# Reading a nanobody interface on Cloacibacillus MutT

One arginine stands out on the target, the DNA mismatch repair protein MutT from Cloacibacillus. It projects from a helix, and the starting nanobody gathers side chains from its framework and two binding loops, CDR2 and CDR3, around it. All structures and effects on binding here are a model's predictions, presumably reasonable but never measured.

Target sequence: MAEIWDLYDGNGKRTGGTMTRGEAVPRGFFTLSASAWITDGRGRYIISKRHPAKKFPNLWECTGGGALSGESGLEAAVREVREELGIILAPREGRLIYRTRRDEYRDFYEAWLFRAAVPISSLALQPEEVTEARWASLDEIKSMRKSGLLHPLLDYLDELPS

Starting nanobody: QVQLQESGGGLVQPGGSLRLSCAASGLTFSDYAMGWFRQAPGKEREFVAMIWRSPSLTDYADSVKGRFTISRDNGKNTVYLQMDSLKPEDTAVYYCAALDLLTGGDVTDEDNYSWGQGTQVTVSS

Co-folded model of the target and the binder:
């Protein structure tokens, strides 16, 4: 099944055009990606390990993906968490903590923060996307980045509350 | 400048129905989340309902679930609140609210919202 993505101009405004995931992003246009950081409110965050068949295999990250046509970044983050981890987040409780344009990847990227105190054993991991999930402190996550275990695009860790 | 104008309030008996409308201007309407909040005298403003850019994604306060329905018409730049089975505790000034999802901001911070002037709903026997 082909995902359809909205196209944005360089200022982040939706153009009304779309593309199919897997096609080259047309020159001068951008897509939108979003991730969710989920905190227990005690300085810990859920991280998940990427499936070996994915790009950046076996690296740890927060859950995210490309926004479908008609979604904001917030809505994409909520959907991806539901699909990949089985957690139902309330969009009205989200906080935008980071937004940037990634010219090398031709997208805008948003990181959203949610609070949910759930046990890891209660998660329903999507096996094609995620092989493992765990709670980790921010210090642990920063250490994983220095060791090459974290997705390299997670370069905004200082924006996360400690 | 985002401008929001509510209409459709009034006096209704318990068990009755009203439909609120909020006309929006000065915005790219389809890029906004739209919502309804209410404030009873002497109380803090409280969340009622929210509708997101995705056509089927809605949120409701527990006190109104099953009785209220939020909807939007992007062609008319209008959000609606259908209120059925009204109760005296629904009496309040109802405010339309708008949040720009493309420029970001903390959804939980009501200072990031644009607000209408409100419409009075009174439910009394």
């Amino acid at each position: 099944m082909a995902e359809i993505w909205d196209l944005y101009d360089g200022n982040g405004k939706r153009t009304g055009g779309t593309m199919t995931r897997g096609e080259a992003v047309p020159r001068g246009f951008f897509t939108l990606s979003a991730s969710a950081w989920i905190t227990d409110g005690r300085g810990r965050y859920i991280i998940s390990k990427r499936h070996p068949a994915k790009k950046f295999p076996n690296l740890w990250e927060c859950t995210g993906g490309g926004a479908l046509s008609g979604e904001s970044g917030l809505e994409a983050a909520v959907r991806e968490v539901r699909e990949e981890l089985g957690i139902i987040l309330a969009p009205r409780e989200g906080r935008l903590i980071y937004r940037t344009r990634r010219d090398e990847y031709r997208d805008f990227y948003e990181a959203w923060l949610f609070r949910a105190a759930v046990p890891i054993s209660s998660l329903a991991l999507q096996p094609e996307e995620v092989t493992e999930a765990r709670w980790a402190s921010l210090d642990e996550i920063k250490s994983m980045r220095k060791s090459g275990l974290l997705h390299p695009l997670l370069d905004y860790l200082d924006e996360l509350p400690s | 400048q985002v401008q929001l104008q509510e209409s459709g309030g009034g006096l209704v008996q318990p068990g009755g129905s009203l439909r609120l409308s909020c006309a929006a201007s000065g915005l790219t309407f389809s890029d906004y989340a739209m919502g309804w909040f209410r404030q009873a005298p002497g109380k803090e403003r409280e969340f009622v309902a929210m509708i997101w850019r995705s056509p089927s994604l809605t949120d409701y306060a527990d006190s109104v679930k099953g009785r209220f329905t939020i909807s939007r018409d992007n062609g008319k730049n209008t959000v609606y609140l259908q209120m059925d089975s009204l109760k005296p505790e629904d009496t309040a000034v109802y405010y339309c609210a708008a949040l720009d999802l493309l420029t970001g901001g903390d959804v939980t911070d009501e200072d990031n919202y644009s607000w209408g002037q409100g419409t009075q709903v009174t439910v009394s026997s």

That arginine is target Arg92. Residues are numbered sequentially along each chain, not by an antibody convention. Each trial alters the baseline, the best design so far, and is compared with it.

## Trial 1: R53K, D59S and L102R

In CDR2, binder Arg53 forms a salt bridge with target Asp6, rests against Arg14 and Ser72, and hydrogen-bonds to the Glu71 backbone. Binder Asp59 lies against target Arg92, and in CDR3 the Leu102 backbone bonds to target Arg99. Replacing them with lysine, serine and arginine, respectively, is predicted to be severely damaging. The variant has no reliable placement on the target, and this trial alone cannot apportion the blame.

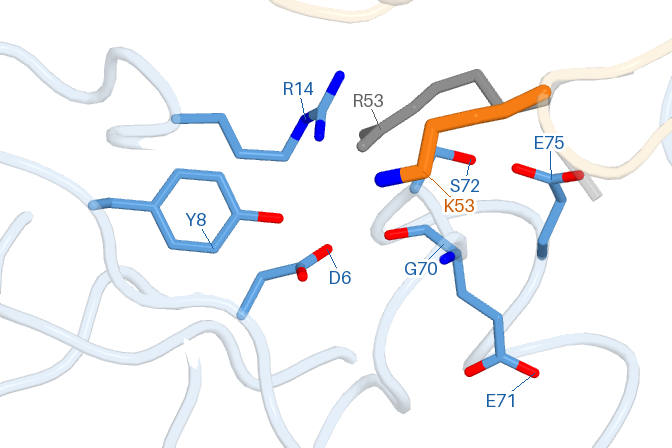
R53K is overlaid on the earlier pose, with the old side chain gray, the new one orange and target residues, including Asp6, Arg14 and Glu75, blue. Dashes in these pictures mark polar contacts in a single prediction; some don't hold up in repeat predictions, and the text doesn't count them.

## Trial 2: D106E

Binder Asp106, in CDR3, forms a salt bridge with Arg95 on a target strand. Lengthening it to glutamate is predicted to be very damaging, and the modelled complex becomes uncertain. Since the charge is preserved, the extra methylene probably spoils the local fit.

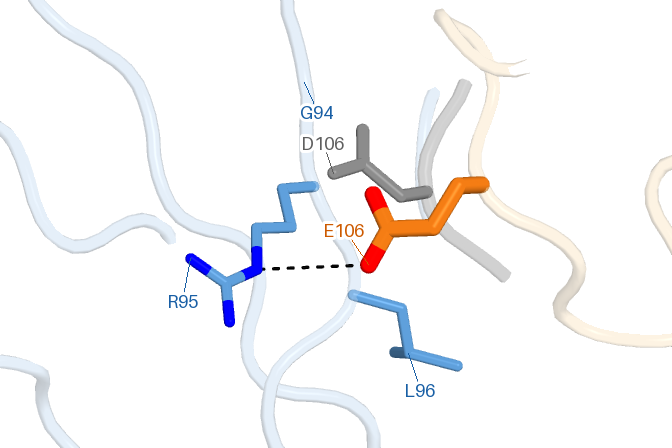
D106E is shown beside target Gly94, Arg95 and Leu96.

## Trial 3: G105M

Methionine replaces binder Gly105, a CDR3 residue that only grazes target Leu96 and Trp112. The change is predicted to be tolerated, with no gain, so the baseline stays. Met105 merely brushes Trp112. CDR2 adds contacts with target Gly70 and Arg92 while CDR3 loses links to Arg95 and Arg99, shifts that may cancel.

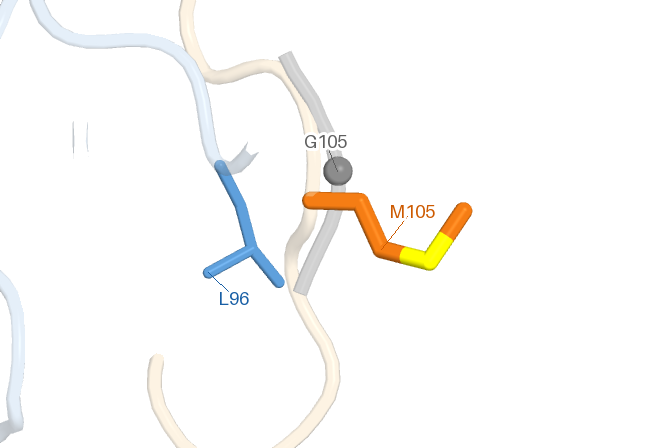
G105M appears next to target Leu96.

## Trial 4: W52M, S54D and T103N

Binder Trp52 spreads its rings across target Leu74, Glu75, Pro91 and Arg92. Its CDR2 neighbour Ser54 makes a backbone hydrogen bond to target Glu75, while Thr103 in CDR3 has no consistent partner. Together, the three changes are predicted to be highly damaging, leaving no trustworthy arrangement to inspect. Losing the aromatic surface and placing an acid near Glu75 are both plausible causes.

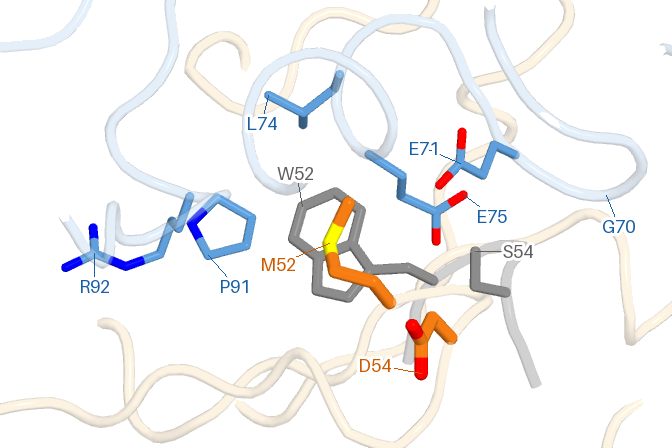
W52M and S54D are shown with nearby target residues, including Leu74, Glu75, Pro91 and Arg92.

## Trial 5: D59S

Binder Asp59, which lies against target Arg92, now becomes serine on its own. This is predicted to be severely damaging, and the nanobody cannot be placed reliably. Serine presumably lacks the reach or negative charge that suits the arginine. This change alone could account for the outcome of trial 1.

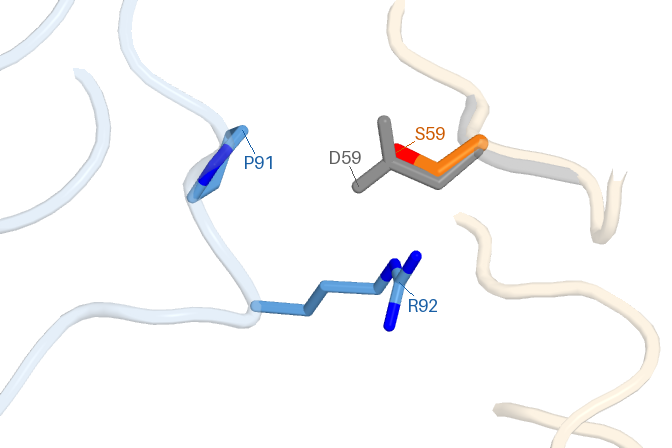
D59S is overlaid on the earlier pose beside target Pro91 and Arg92.

## Trial 6: G105S

Binder Gly105, at the fringe of target Leu96 and Trp112, gains a small polar side chain. Serine is predicted to be tolerated but brings no advantage and is not kept. It only skims Trp112, and new contacts from binder Arg53 to target Gly70 and Glu71 apparently add little.

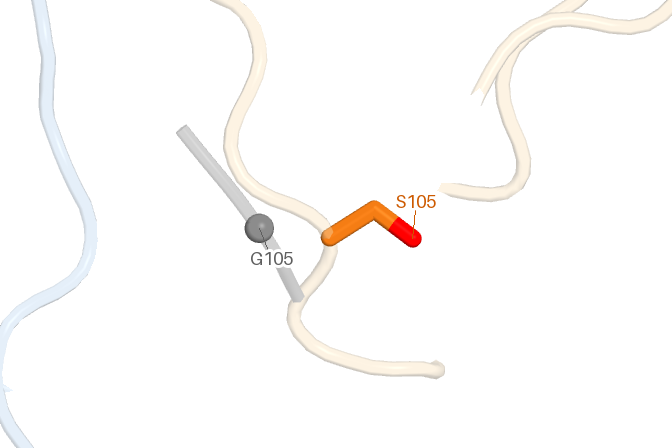
G105S is shown with no target residue close enough to draw.

## Trial 7: T108V

In CDR3, binder Thr108 rests on target Glu93, and valine swaps its hydroxyl for a methyl. The prediction is that this is tolerated, leaving the baseline unchanged. Val108 makes only glancing contact with target Arg92. Elsewhere, the binder gains contacts with target Gly70 and Arg92 and loses some with Asp6, Arg14 and Ser72, perhaps an even trade.

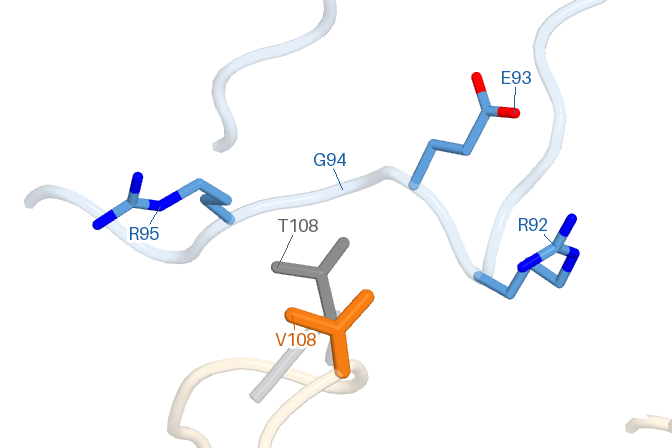
T108V is shown near target Arg92, Glu93, Gly94 and Arg95.

## Trial 8: W52L and V107L

Leucine replaces both binder Trp52, which covers target Leu74, Glu75, Pro91 and Arg92, and binder Val107 in CDR3. The valine nestles among target Arg92, Gly94 and Trp112, sharing a backbone hydrogen bond with Gly94. The pair is predicted to be very damaging, with no dependable complex. Leucine may be a poor substitute for a flat ring, or may crowd the valine's niche, but the effects cannot be separated.

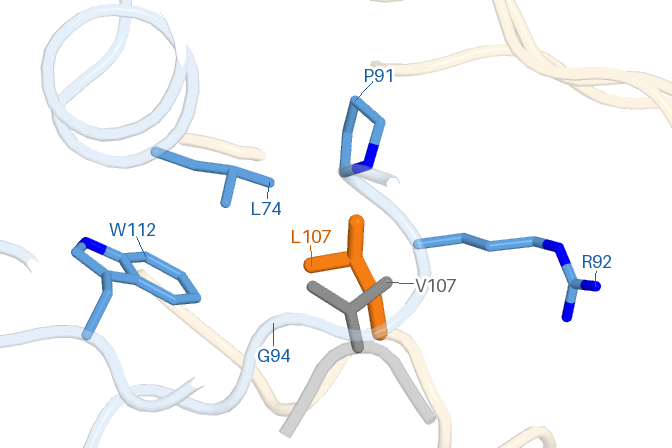
V107L is shown among target Leu74, Pro91, Arg92, Gly94 and Trp112.

## Trial 9: L101S

Binder Leu101, in CDR3, leans on target Ser72. Shrinking it to serine is predicted to be damaging, and the nanobody's position becomes uncertain. The lost nonpolar bulk may have helped seat the loop. The starting design remains the baseline.

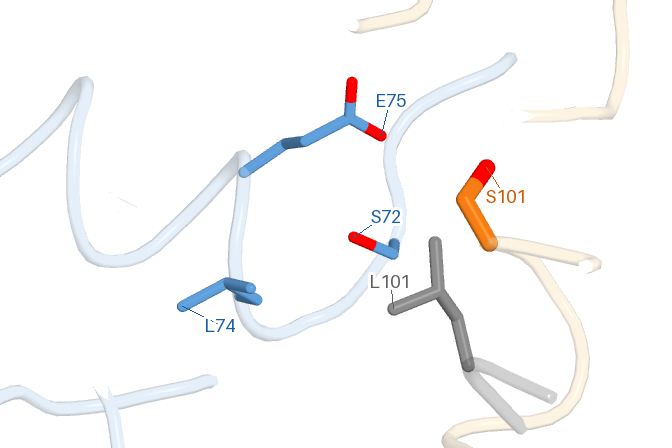
L101S appears with target Ser72, Leu74 and Glu75.

## Trial 10: L102N and G104Q

Two amide side chains enter CDR3, replacing binder Leu102, whose backbone bonds to target Arg99, and binder Gly104, which grazes target Leu96. The combination is predicted to be advantageous and becomes the baseline.

Asn102 keeps the bond to Arg99, and Gln104 brushes target Trp112. New backbone hydrogen bonds join binder Ser30 to target Arg14 and binder Gly105 to target Leu96, although binder Arg53 loses its salt bridge. The benefit may come from how the loop settles, but neither change can be credited alone.

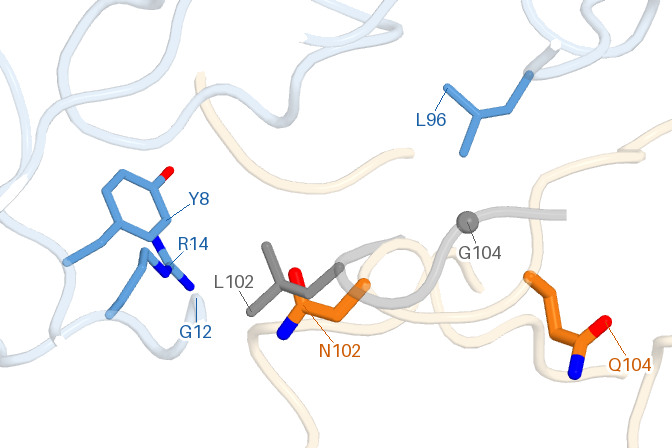
L102N and G104Q are shown with target Tyr8, Gly12, Arg14 and Leu96.

## Trial 11: L101F

Binder Leu101, still against target Ser72, grows into phenylalanine. This is predicted to be damaging, so leucine stays. Phe101 touches target Ser72 and Leu74 and adds a backbone hydrogen bond to Arg99, so the contacts do not explain the loss. Taken with L101S, it suggests a preference for leucine's size and shape.

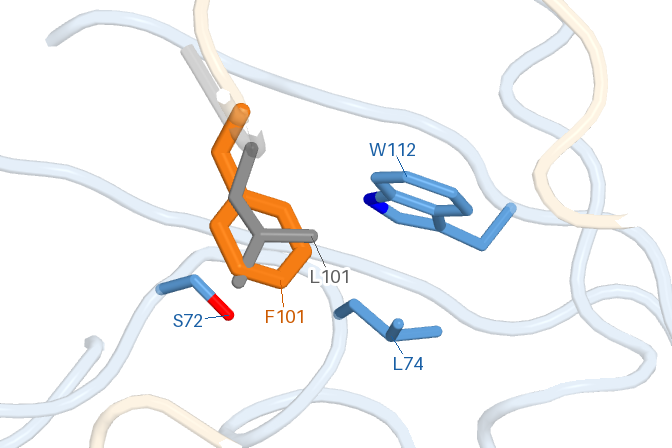
L101F is shown beside target Ser72, Leu74 and Trp112.

## Trial 12: L57F

In the baseline, binder Leu57 of CDR2 touches target Pro91. Phenylalanine here is predicted to be tolerated, without improvement, and is not carried forward. The ring also reaches target Glu75 and Val78, so there seems to be room for it but little reward for filling the space.

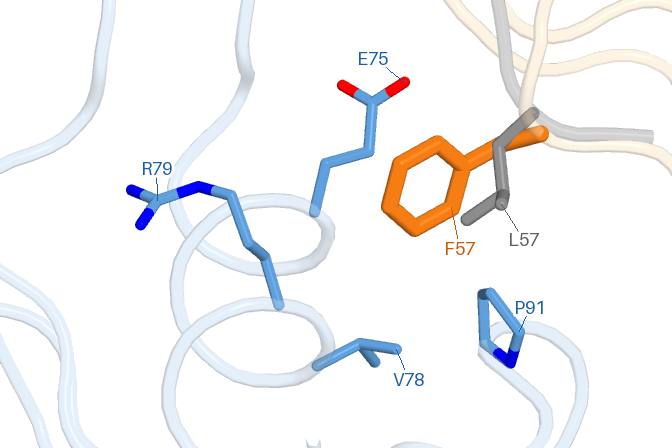
L57F appears with target Glu75, Val78, Arg79 and Pro91.

## Trial 13: W52Y, N102D and D106N

Binder Trp52 covers target Leu74, Glu75, Pro91 and Arg92. In CDR3, the Asn102 backbone bonds to target Arg99, and Asp106 pairs with target Arg95. Introducing tyrosine at 52 while moving the negative charge from 106 to 102 is predicted to be advantageous, and all three changes enter the baseline.

Tyr52 stays against target Glu75 and Pro91 and hydrogen-bonds to the Arg92 backbone. Asp102 forms a salt bridge with target Arg14. Asn106 gives up its salt bridge but still touches target Arg95 and bonds to the Leu96 backbone. Any of these new polar links could contribute.

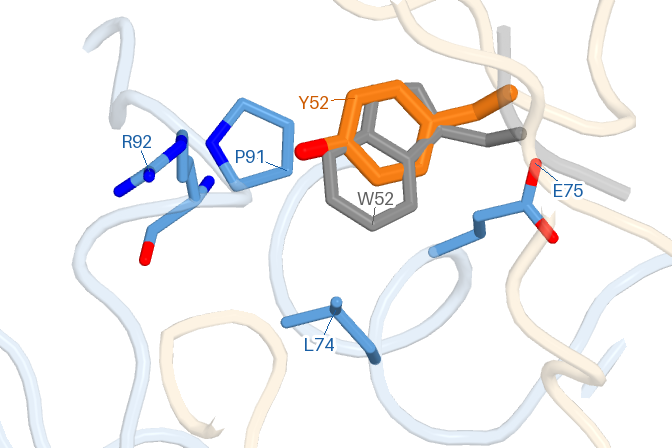
W52Y is shown with target Leu74, Glu75, Pro91 and Arg92.

## Trial 14: Y52W

Binder Tyr52, with its hydrogen bond to the target Arg92 backbone, returns to tryptophan. The reversal is predicted to be damaging and is dropped. Trp52 regains its wider footprint, including target Leu74, but lacks that bond. This isolates an advantage for tyrosine in this baseline, probably because a well-placed hydroxyl is worth more than extra ring surface.

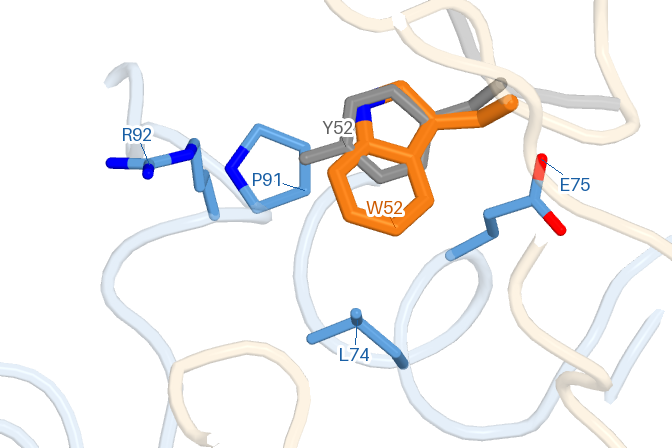
Y52W is shown against target Leu74, Glu75, Pro91 and Arg92.

## Trial 15: Y52H, R53Y and D59S

Three CDR2 residues change together. Binder Tyr52 and Asp59 both bond to the target Arg92 backbone, while binder Arg53 contacts target Glu71, Ser72 and Glu75. The set is predicted to be severely damaging, and no credible placement emerges. D59S may suffice to explain this, given trial 5, so little can be concluded about the other two.

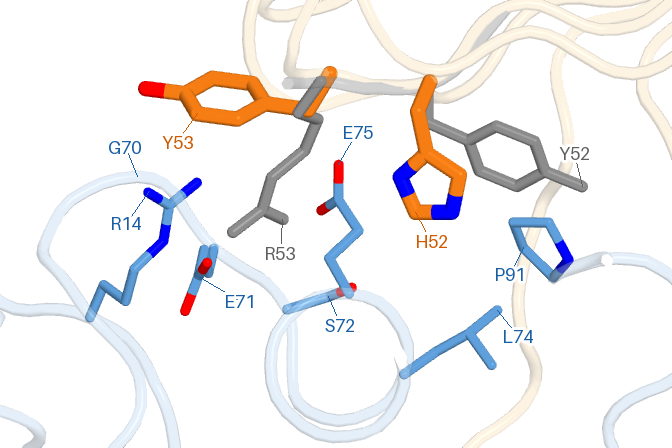
R53Y and Y52H are overlaid on the earlier pose near target residues including Arg14, Glu71, Glu75 and Pro91.

## Trial 16: G105R

Binder Gly105 now only skims target Trp112. Arginine in its place is predicted to be advantageous and joins the baseline. Arg105 lies along target Leu96, Arg99 and Trp112 and forms a salt bridge with target Glu110. These gains may outweigh the like charge of Arg99 nearby and binder Asn106's lost contacts with target Arg95 and Leu96. Replacing a flexible glycine could also steady the loop.

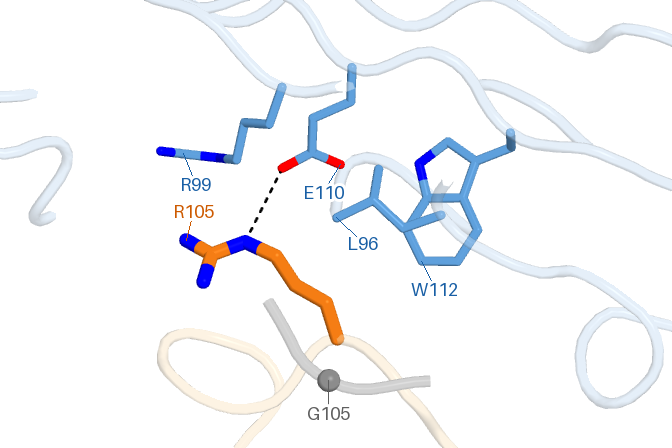
G105R is shown among target Leu96, Arg99, Glu110 and Trp112.

## Trial 17: R105V

Valine replaces binder Arg105, which spans target Leu96, Arg99 and Trp112 and pairs with target Glu110. The change is predicted to be advantageous, giving a new baseline.

Val105 only grazes Trp112, so its own contacts do not explain the gain. Binder Gln104 now meets target Arg99 and binder Asn106 returns to target Arg95, while binder Arg53 trades contacts with target Gly70, Glu71 and Ser72 for one with Glu75. Branched valine may favor a useful loop shape. Methionine and serine brought no gain in an earlier baseline, so simply removing glycine may not be enough.

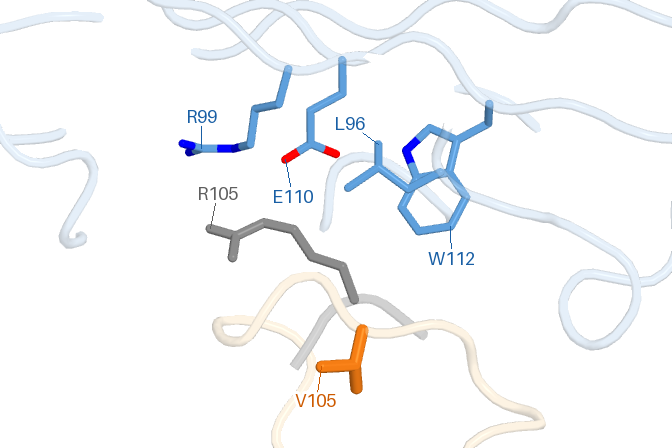
R105V appears with target Leu96, Arg99, Glu110 and Trp112.

## Trial 18: Y52K

Binder Tyr52 rests on target Glu75 and Pro91 and bonds to the Arg92 backbone. Lysine here is predicted to be highly damaging and is not kept. The complex is too uncertain to read, but any attraction to Glu75 presumably cannot repay losing the ring and bringing a positive charge near Arg92.

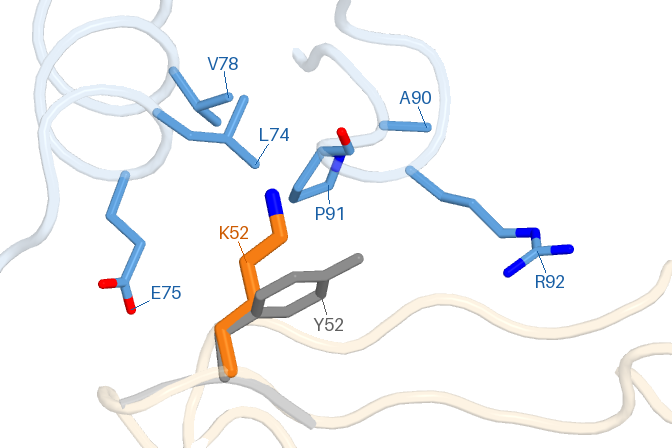
Y52K is overlaid on the earlier pose near target residues including Leu74, Glu75, Pro91 and Arg92.

## The best design

The best design is the baseline from trial 17, which differs from the start by W52Y, L102D, G104Q, G105V and D106N. It is predicted to be far better than the starting nanobody, and its interface is modelled with confidence.

Final sequence: QVQLQESGGGLVQPGGSLRLSCAASGLTFSDYAMGWFRQAPGKEREFVAMIYRSPSLTDYADSVKGRFTISRDNGKNTVYLQMDSLKPEDTAVYYCAALDLDTQVNVTDEDNYSWGQGTQVTVSS

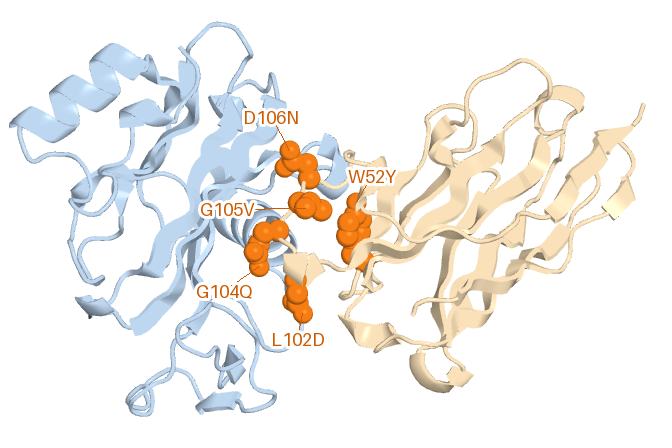
The whole final complex has the target in pale blue, the binder in pale orange and the side chains that differ from the start as orange spheres.

## What this target wants from a binder

The predictions favor a binder that surrounds target Arg92, here with binder Phe47, Tyr52, Asp59, Val107 and Thr108 and a salt bridge from the binder's own Glu110. The clearest preferences are for aspartate over serine at 59 and for tyrosine at 52, whose ring covers target Glu75 and Pro91 while it bonds to the Arg92 backbone.

Around that core, the backbones of binder Arg53 and Ser54 hold target Glu75, and binder Asp31 and Asp102 offer negative charges to target Arg14. In CDR3, the predictions favor a medium-sized nonpolar leucine at 101, a compact valine at 105, and a short polar side chain at 106 beside target Arg95. Asp102, Gln104 and Asn106 arrive only in combinations, so their individual value is unknown. Binder positions 57 and 108 each tolerate the one substitution tried.

The changes to avoid are lysine at 52, serine at 59, serine or phenylalanine at 101, and glutamate at 106. Methionine and leucine at 52 are also suspect, though never tried alone. On this surface, neither a conserved charge nor a larger set of contacts guarantees better predicted binding.